Side-chain replacements in a nanobody against a Methanothrix transaminase

A surface built from β-strands, with hydrophobic and charged side chains lying side by side, poses a chemical problem: a binder must cover the greasy groups without stripping water from charges that it cannot pair. The site considered here is such a surface, on glutamine--fructose-6-phosphate transaminase (isomerizing) from Methanothrix.

Target sequence, which may be a single domain of the enzyme: MVGIIGYIGEEEAKPILLQGLKNLESMDYDSLGLATLSDRLFIAKSVGKLDGAIDDLLKEFEGNIGIAHTRRATHGHICVANAHPHTDCKNRVAIVHNGVIENHKELKEELLSRGHIFTSSTDSEVIAHLIEEGLKAGRSFIAACMDAFKRLQGCYALLVISPDARRLVAFRKDLPLVVGVAEGGIIFASDASVLLQWTPKMIYLQNNDVAVACKKELVLRNLIDGEEE

Starting nanobody (VHH): EVQLVESGGGLVQPGGSLTLSCAASGFTFRYNWMAWYRQAPGKKRELVAGIFNEEIITYDDSVKGRFTISRDNAKNSVYLQMNSLRAEDTAVYYCARSESWSWDSKPDVWGQGTLVTVSS

Folding the sequences together gives this model.
């Protein structure tokens, strides 16, 4: 069982993310993490439940954009390195992901051959490095995300943030991801019940929906943009 | 080409009902914020109702409880059910869309409009 929370809006993201993580504490998870974004990324992860130790890590956190995740390892080690969020080589991208990237070995092999350095053993980390490849090639943040998502095989619900853009990008296939529209902000969750404390106005993303949010705006599009018109 | 075509306008008596329809083409309809605006003689065009997805709906206060916006994504259509019509509802009604939703969404495409006249 894993949980995803995201926020972009007018308020500080940290308190909203922490409240969302607290609503998930009844779930059986073994690690957690969050990232917030101002002019740079702030990232903290911890093994175990939400407690006072992570509060100390969070004291300097700033920003109105953020993502958070709870992980329950069914395979692989329970360690800080395998907790989400995951980043690319340059800390330009932070991602959280539920699901399985079935082609992660092939993707990782390619990325390693291009000089990427991985810090975790999770399949999820390939997503951050794929987005990094698009950014290095001069693609916009949104285009780099879309290019990366098209290469994934499997099931996923994911959120992406980057200091290169004032955007939060959400994508899902076969796993739930819900967008809540609240006064002054847009909140993302893997479970609609988490959003109810802020808003009843929700969009249940469909397969291949990509949501792109900025402070006051939400765009939905299809990952497969359709064939040329 | 992106196009919005309104229909359903006409003459109706006070207290009556009317349904406006807007057929959309040239874009992926379900991803767009859709809205009805109206413009009465001598006034600025104003938002009547907006809908993003099927769950994010906004109404102007003057029409709450009387008008209902809805959409049918299979038919690429948006509707405005107007009940308990009043003389002040007389206006040209415009269908509009935006690629994005926001608290202050601004349309980027407009239809040609359909006239609604509420008169004895």
């Amino acid at each position: 069982m894993v949980g995803i929370i995201g926020y972009i809006g007018e308020e500080e993201a940290k308190p909203i993310l922490l409240q969302g993580l607290k609503n998930l504490e009844s779930m059986d998870y073994d690690s957690l993490g969050l990232a917030t974004l101002s002019d740079r990324l702030f990232i903290a992860k911890s093994v175990g439940k939400l407690d006072g130790a992570i509060d100390d890590l969070l004291k300097e956190f700033e920003g109105n954009i953020g993502i958070a995740h709870t992980r329950r390892a069914t395979h692989g080690h329970i360690c800080v390195a395998n907790a989400h969020p995951h980043t690319d080589c340059k800390n330009r991208v932070a991602i959280v992901h539920n699901g399985v990237i079935e082609n992660h070995k092939e993707l990782k092999e390619e990325l390693l051959s291009r000089g990427h350095i991985f810090t975790s053993s999770t399949d999820s980390e390939v997503i951050a490095h794929l987005i990094e490849e698009g950014l290095k090639a001069g693609r916009s943040f949104i285009a780099a995300c879309m290019d990366a998502f098209k290469r994934l095989q499997g099931c996923y619900a994911l959120l992406v943030i980057s200091p290169d853009a004032r955007r939060l990008v959400a994508f899902r296939k076969d796993l739930p991801l819900v967008v809540g529209v609240a006064e002054g902000g847009i909140i993302f969750a893997s479970d609609a019940s988490v959003l109810l404390q802020w808003t009843p106005k929700m969009i249940y993303l469909q397969n291949n929906d990509v949501a792109v949010a900025c402070k006051k705006e939400l765009v939905l599009r299809n990952l497969i943009d359709g064939e040329e018109e | 080409e992106v196009q919005l075509v309104e229909s359903g306008g006409g003459l109706v008596q006070p207290g009556g009902s009317l349904t406006l329809s807007c057929a959309a083409s040239g874009f992926t309809f379900r991803y767009n914020w859709m809205a009805w605006y109206r413009q009465a003689p001598g006034k600025k065009r104003e938002l009547v109702a907006g809908i993003f997805n099927e769950e994010i709906i906004t109404y102007d206060d003057s029409v709450k409880g009387r008008f209902t916006i809805s959409r049918d994504n299979a038919k690429n259509s948006v509707y405005l059910q107007m009940n308990s019509l009043r003389a002040e509802d007389t206006a040209v009604y415009y269908c509009a869309r935006s690629e994005s939703w926001s608290w202050d969404s601004k349309p980027d495409v407009w239809g040609q409009g359909t006239l609604v006249t509420v008169s004895s």

All structures and binding effects described here are computed, not measured. Residues are numbered sequentially along each chain rather than by an antibody scheme. The binder has 120 residues, and every target residue discussed has a higher number. Each variant is made from the baseline, the best design so far, and compared with it.

1. E55A replaces the binder's Glu55, a CDR2 residue that rests against target Met202. Under this replacement, the predicted affinity moves upward. Ala55 only grazes Lys201 and Met202. The glutamate had no salt bridge, so removing it probably spares the cost of partly desolvating an unpaired charge. E55A enters the baseline.

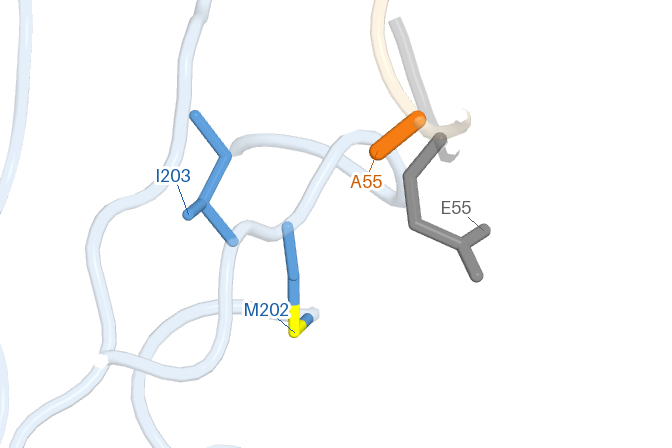
E55A beside target Met202 and Ile203, with the old side chain in gray, the new one in orange and target residues in blue. These views use one predicted model apiece and draw its polar contacts as dashes; some don't hold up in repeat predictions, and the text doesn't count them.

2. N53S and S100T alter Asn53 in CDR2, which touches target Ile203, and Ser100 in CDR3, which hydrogen-bonds to target Glu217. In predicted binding, this pair roughly matches the baseline and is not kept. Ser53 only brushes Met202 and Ile203, while Thr100 lies against Glu217 and Val219 without the hydrogen bond. Elsewhere, binder Trp103 gains a hydrogen bond to the backbone of target Ala182. Gains and losses may cancel.

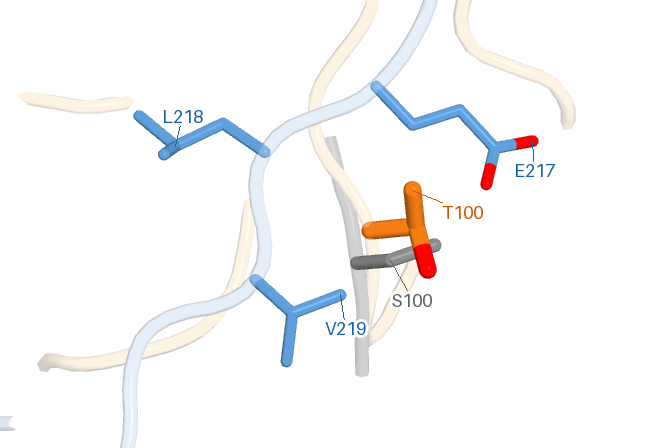
S100T near target Glu217, Leu218 and Val219.

3. Y31I and W103D remove two aromatic side chains. Tyr31 in CDR1 hydrogen-bonds to target Asp209 and Asn222 and covers Leu220 and Arg221, while Trp103 in CDR3 lies against target Gly185 and Lys216. Following these replacements, the complex shows improved binding in the prediction. Ile31 keeps contact with Leu220 and Arg221, and Asp103 just reaches Lys216. The tyrosine's hydrogen bonds appear dispensable, although this variant alone cannot apportion the credit. Both replacements are carried forward.

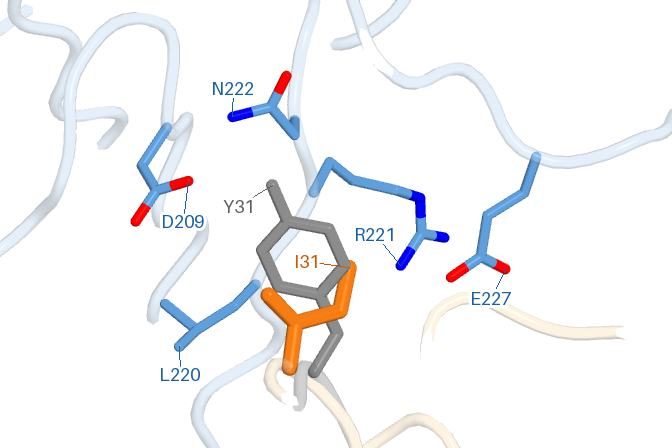
Y31I among target Asp209, Leu220, Arg221 and Asn222.

4. S100R and S102D replace two CDR3 serines that touch target Glu217, Ser100 through a hydrogen bond. Under this pair, the computed affinity moves downward, and the baseline stands. Arg100 forms a salt bridge with Glu217 and touches Val219, but Asp102 puts a negative charge beside the same glutamate. That repulsion plausibly outweighs any benefit from the arginine.

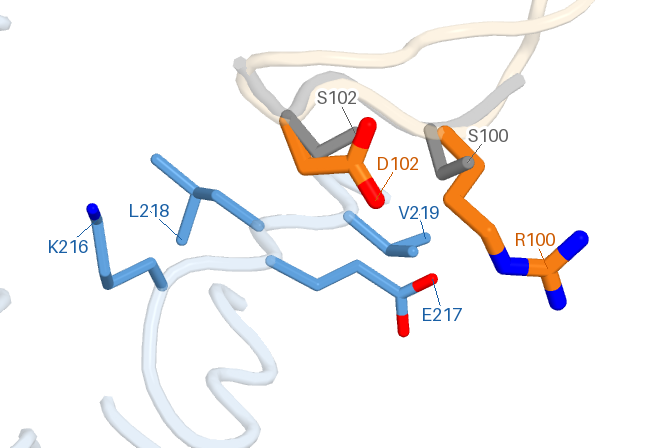
S100R and S102D along target Lys216 to Val219.

5. F52S and S100F change Phe52 in CDR2, which covers target Ile203, Leu218 and Leu220, and Ser100, the hydrogen-bond partner of target Glu217. This set is predicted to underperform the baseline by a wide margin and is discarded. No reliable bound arrangement emerges, so new contacts cannot be assigned. Loss of the ring from the hydrophobic patch is a likely cause, though bulk at position 100 may contribute.

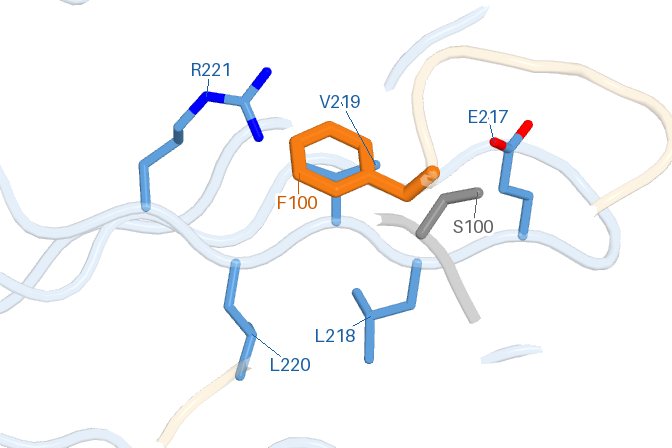
S100F near target Glu217, Val219 and Arg221, with the variant laid onto the earlier design's pose.

6. R30H and N53L replace Arg30 in CDR1, which forms a salt bridge with target Asp209 and leans on Gln206, and Asn53, which touches target Ile203. Following these changes, predicted binding is severely impaired, and neither is kept. The binder cannot be placed with confidence. Histidine, shorter and mostly neutral, is unlikely to maintain the salt bridge, but the leucine's effect cannot be separated.

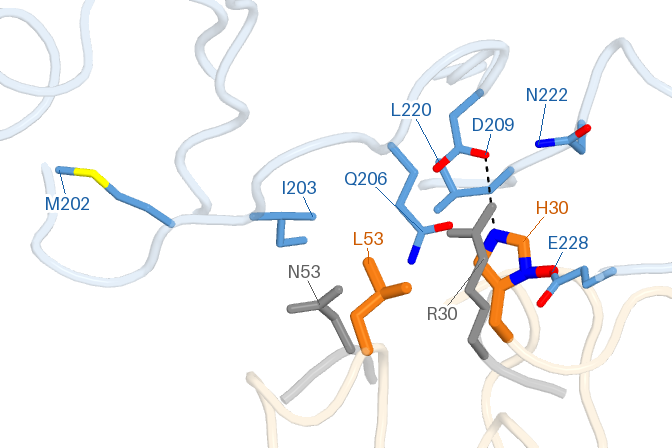
R30H and N53L with target Met202, Ile203, Gln206 and Asp209.

7. S100T and S102T add a methyl group to each of the CDR3 serines facing target Glu217. Under these replacements, the predicted affinity hardly moves, and the baseline keeps its serines. Both threonines touch Glu217, and Thr100 again trades the hydrogen bond for contact with Val219. Small, neutral side chains seem acceptable at both positions.

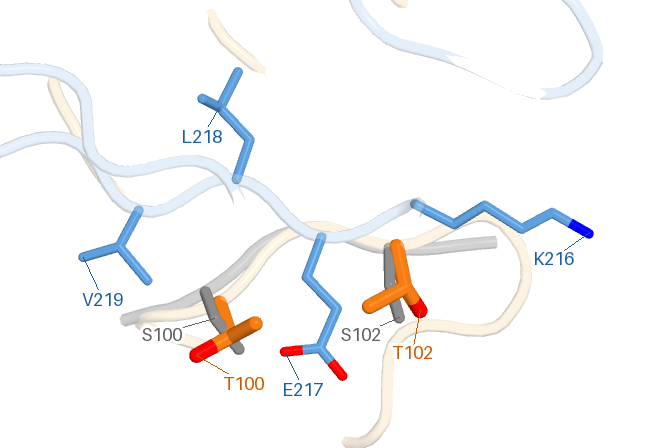
S100T and S102T along target Lys216 to Val219.

8. D103W restores tryptophan in place of binder Asp103, which makes only glancing contact with target Lys216. The variant underperforms the baseline in computed binding, so Asp103 stays. Trp103 touches Val181 and Lys216, a fuller contact that does not explain the decline. This single replacement does show a preference for aspartate over tryptophan, perhaps because it is better solvated or attracted to the lysine from a distance.

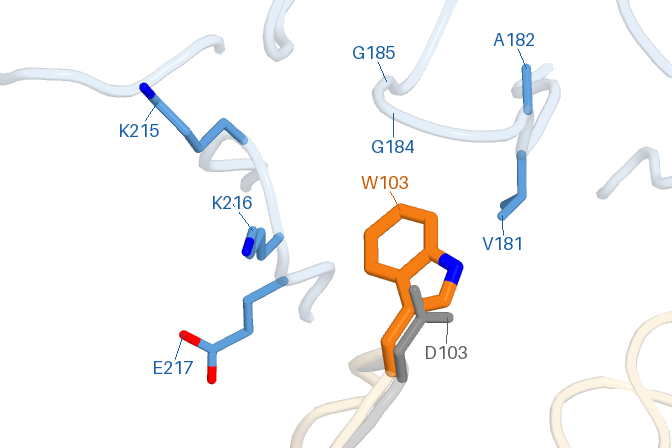
D103W near target Val181, Gly185 and Lys216.

9. R30K and I31W alter neighbors in CDR1: Arg30, which engages target Asp209 and Gln206, and Ile31, which sits on target Leu220 and Arg221. Following this pair, the modelled complex shows greatly impaired binding, and both are dropped. Lys30 pairs with Asp225 instead of Asp209, while Trp31 spreads over Leu220, Arg221 and Asn222. Either positive charge alone is insufficient at position 30, or the large indole displaces its neighbor, or perhaps both.

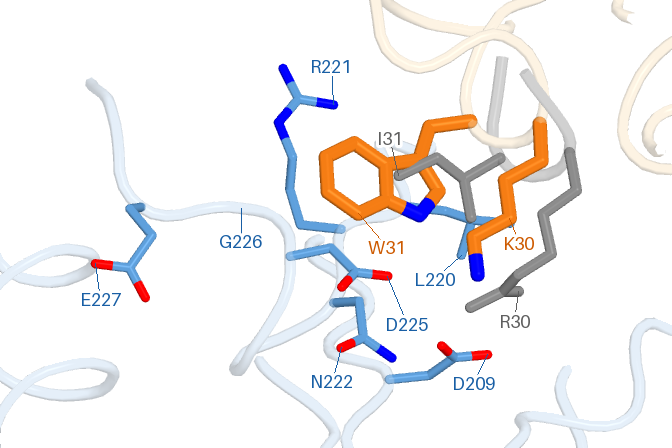
I31W and R30K with target Asp209, Leu220, Arg221, Asn222 and Asp225.

10. I31A shortens the binder side chain on target Leu220 and Arg221, and F52Y adds a hydroxyl to the ring over target Ile203, Leu218 and Leu220. Under these replacements, the expected affinity moves sharply downward, leaving the baseline unchanged. Ala31 retains only Leu220, and Tyr52 only Ile203. The hydroxyl may be poorly tolerated among the leucines, but both positions lose contact and either could be responsible.

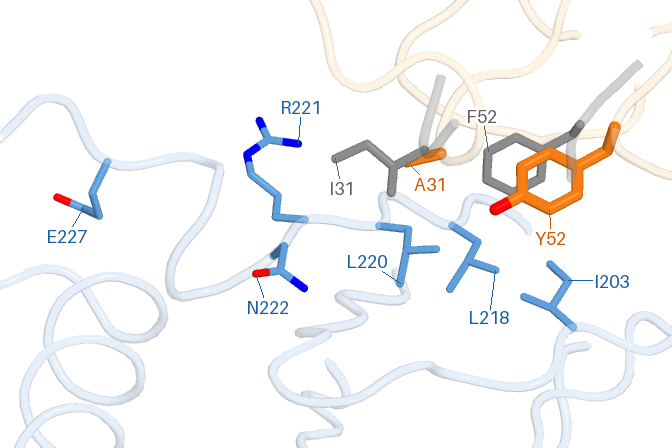
F52Y and I31A with target Ile203, Leu218, Leu220 and Arg221.

11. R30S and D103S remove two binder charges, Arg30 at target Asp209 and Gln206, and Asp103 at the fringe of target Lys216. The set falls far below the baseline in predicted binding and is set aside. Its position on the target is uncertain. Serine cannot supply the salt bridge to Asp209, which may account for much of the loss, though position 103 could share in it.

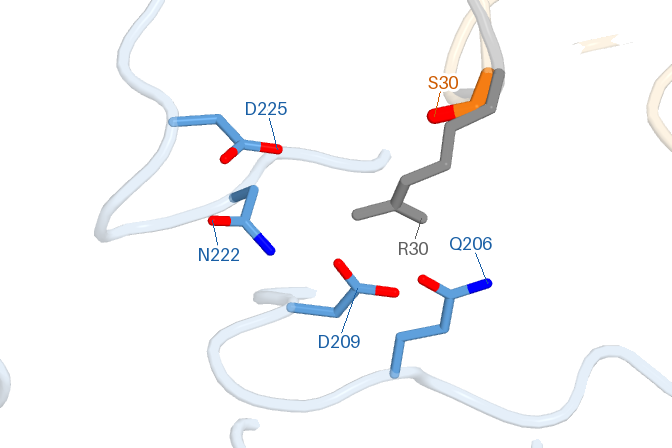
R30S near target Gln206 and Asp209, with the variant superimposed on the earlier design's pose.

12. W101P replaces Trp101 in CDR3, whose side chain meets target Val181 and whose backbone hydrogen-bonds to that of target Leu218. Following W101P, the complex shows impaired binding in the model, so the tryptophan remains. Pro101 scarcely reaches Leu218, and binder Phe52 and Ser100 lose their packing against Leu218 and Glu217, respectively. Proline has no amide hydrogen and restricts the backbone, so it probably disrupts strand-like pairing as well as removing the indole.

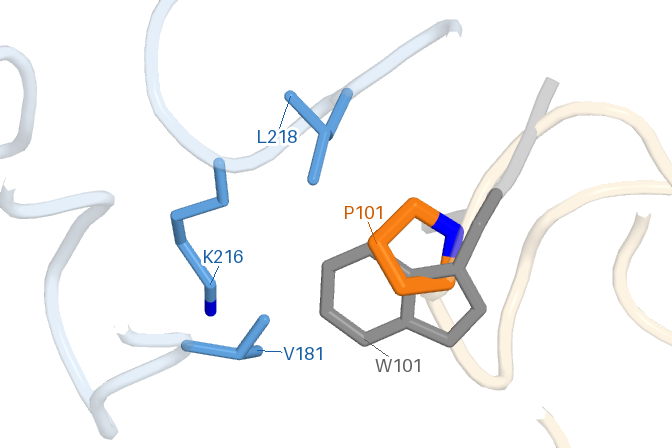
W101P beside target Val181, Lys216 and Leu218.

13. I56M replaces Ile56 in CDR2, which contacts target Val181 and Ile203. Under I56M, the computed affinity stays about level, and isoleucine is retained. Met56 keeps those contacts and adds Lys201. Binder Asn53 exchanges Ile203 for a hydrogen bond to the Met202 backbone, and Phe52 loses Leu218. A flexible hydrophobic chain seems to fit without net benefit.

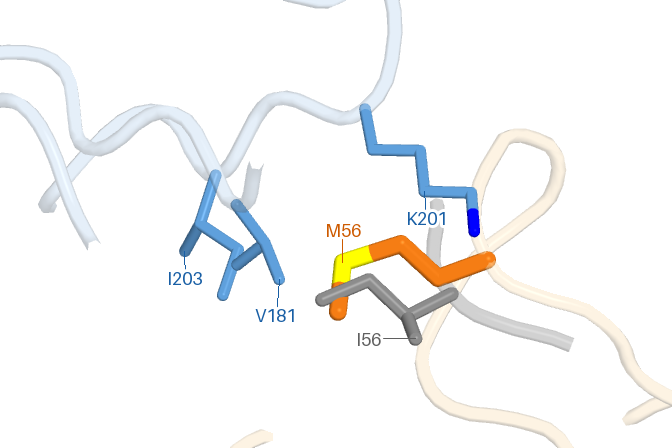
I56M with target Val181, Lys201 and Ile203.

14. R30Q and N32S change Arg30, the partner of target Asp209 and Gln206, and Asn32, a CDR1 residue with no persistent target contact. This pair is predicted to underperform the baseline greatly and is not adopted. Neither new residue engages the target steadily, and binder Trp33 moves onto Ile203 and Leu218 as Phe52 leaves Leu218. The missing salt bridge is the simplest explanation, although Asn32 might help shape the loop.

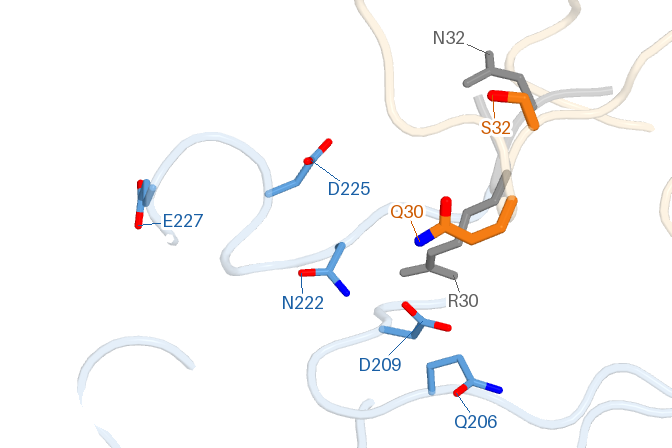
R30Q and N32S near target Gln206, Asp209 and Asn222.

15. R30T and S100G replace binder Arg30, paired with target Asp209, and binder Ser100, hydrogen-bonded to target Glu217. Following these replacements, computed binding is much weaker, and the baseline holds. The prediction settles on no dependable complex. Neither new residue can reproduce the old side-chain interaction, and glycine may also loosen CDR3.

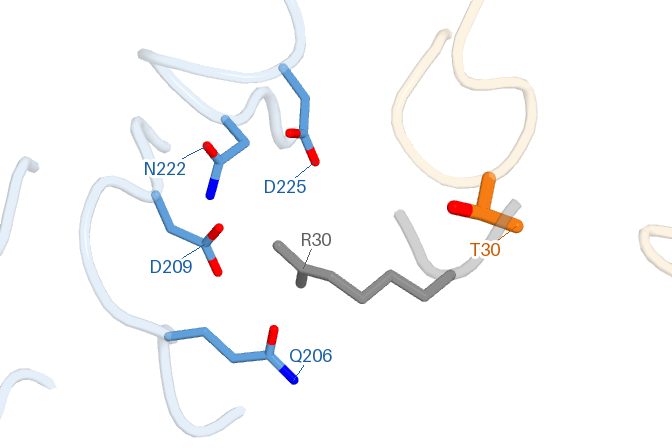
R30T near target Gln206 and Asp209, with the variant placed in the earlier design's pose.

16. I56F and S102G alter binder Ile56, on target Val181 and Ile203, and binder Ser102, against target Glu217. Under this pair, the predicted affinity moves downward, and neither is retained. Phe56 adds Lys201 and Met202, and binder Glu99 gains a salt bridge to Arg221. However, Gly102 leaves Glu217, Phe52 loses Leu218 and Asn53 loses Ile203. Those last two losses also accompany the neutral I56M, so the ring's bulk or the glycine's flexibility seems a likelier cause.

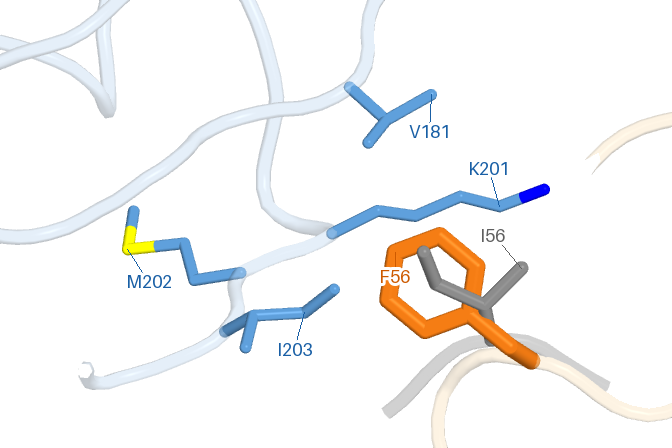
I56F with target Val181, Lys201, Met202 and Ile203.

17. I31L and S100R replace binder Ile31, on target Leu220 and Arg221, and binder Ser100, hydrogen-bonded to target Glu217. This set outperforms the baseline in predicted binding, and both replacements are kept. Leu31 extends its contact to Asn222, while Arg100 forms a salt bridge with Glu217 and lies against Val219. Binder Ile56 loses Ile203. Either replacement may supply the gain, but the result supports the inference that Asp102 is the liability in variant 4.

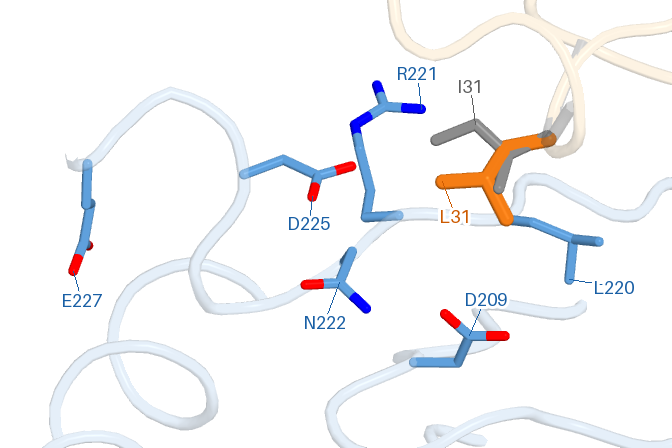
I31L among target Leu220, Arg221 and Asn222.

The best design overall is variant 17, which differs from the start by Y31L, E55A, S100R and W103D. It is predicted to bind far better than the starting nanobody, and its interface is modelled with confidence.

Final sequence: EVQLVESGGGLVQPGGSLTLSCAASGFTFRLNWMAWYRQAPGKKRELVAGIFNEAIITYDDSVKGRFTISRDNAKNSVYLQMNSLRAEDTAVYYCARSERWSDDSKPDVWGQGTLVTVSS

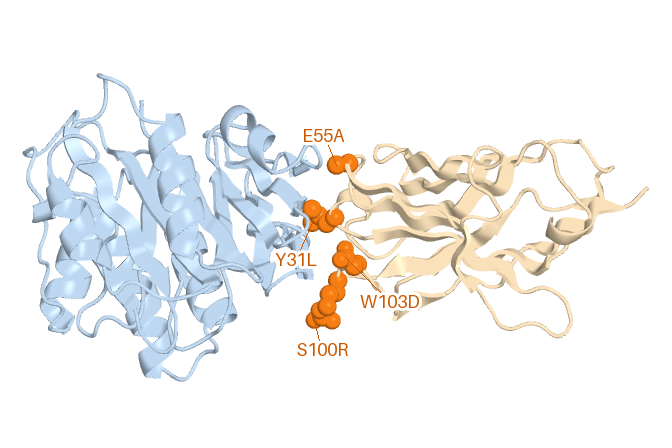
The whole final complex, with the target in pale blue, the binder in pale orange and side chains that differ from the start as orange spheres.

Against this target, the predictions favor a hydrophobic center flanked by paired charges. At the center, binder Phe52 covers target Ile203, Leu218 and Leu220, and binder Trp101 meets Val181 while pairing its backbone with Leu218. Medium-sized aliphatic side chains suit binder positions 31 and 56. On the flanks, the favored design sets Arg30 against target Asp209 and Arg100 against target Glu217. Every variant lacking Arg30 is predicted to bind far worse, although each also carries a second replacement.

The predictions also favor alanine over glutamate at binder position 55, aspartate over tryptophan at 103, and serine or threonine at 102. They argue against proline at 101 and, on the less direct evidence of paired replacements, against a hydroxyl-bearing residue at 52, a negative charge beside target Glu217, and any change that costs the salt bridge to target Asp209.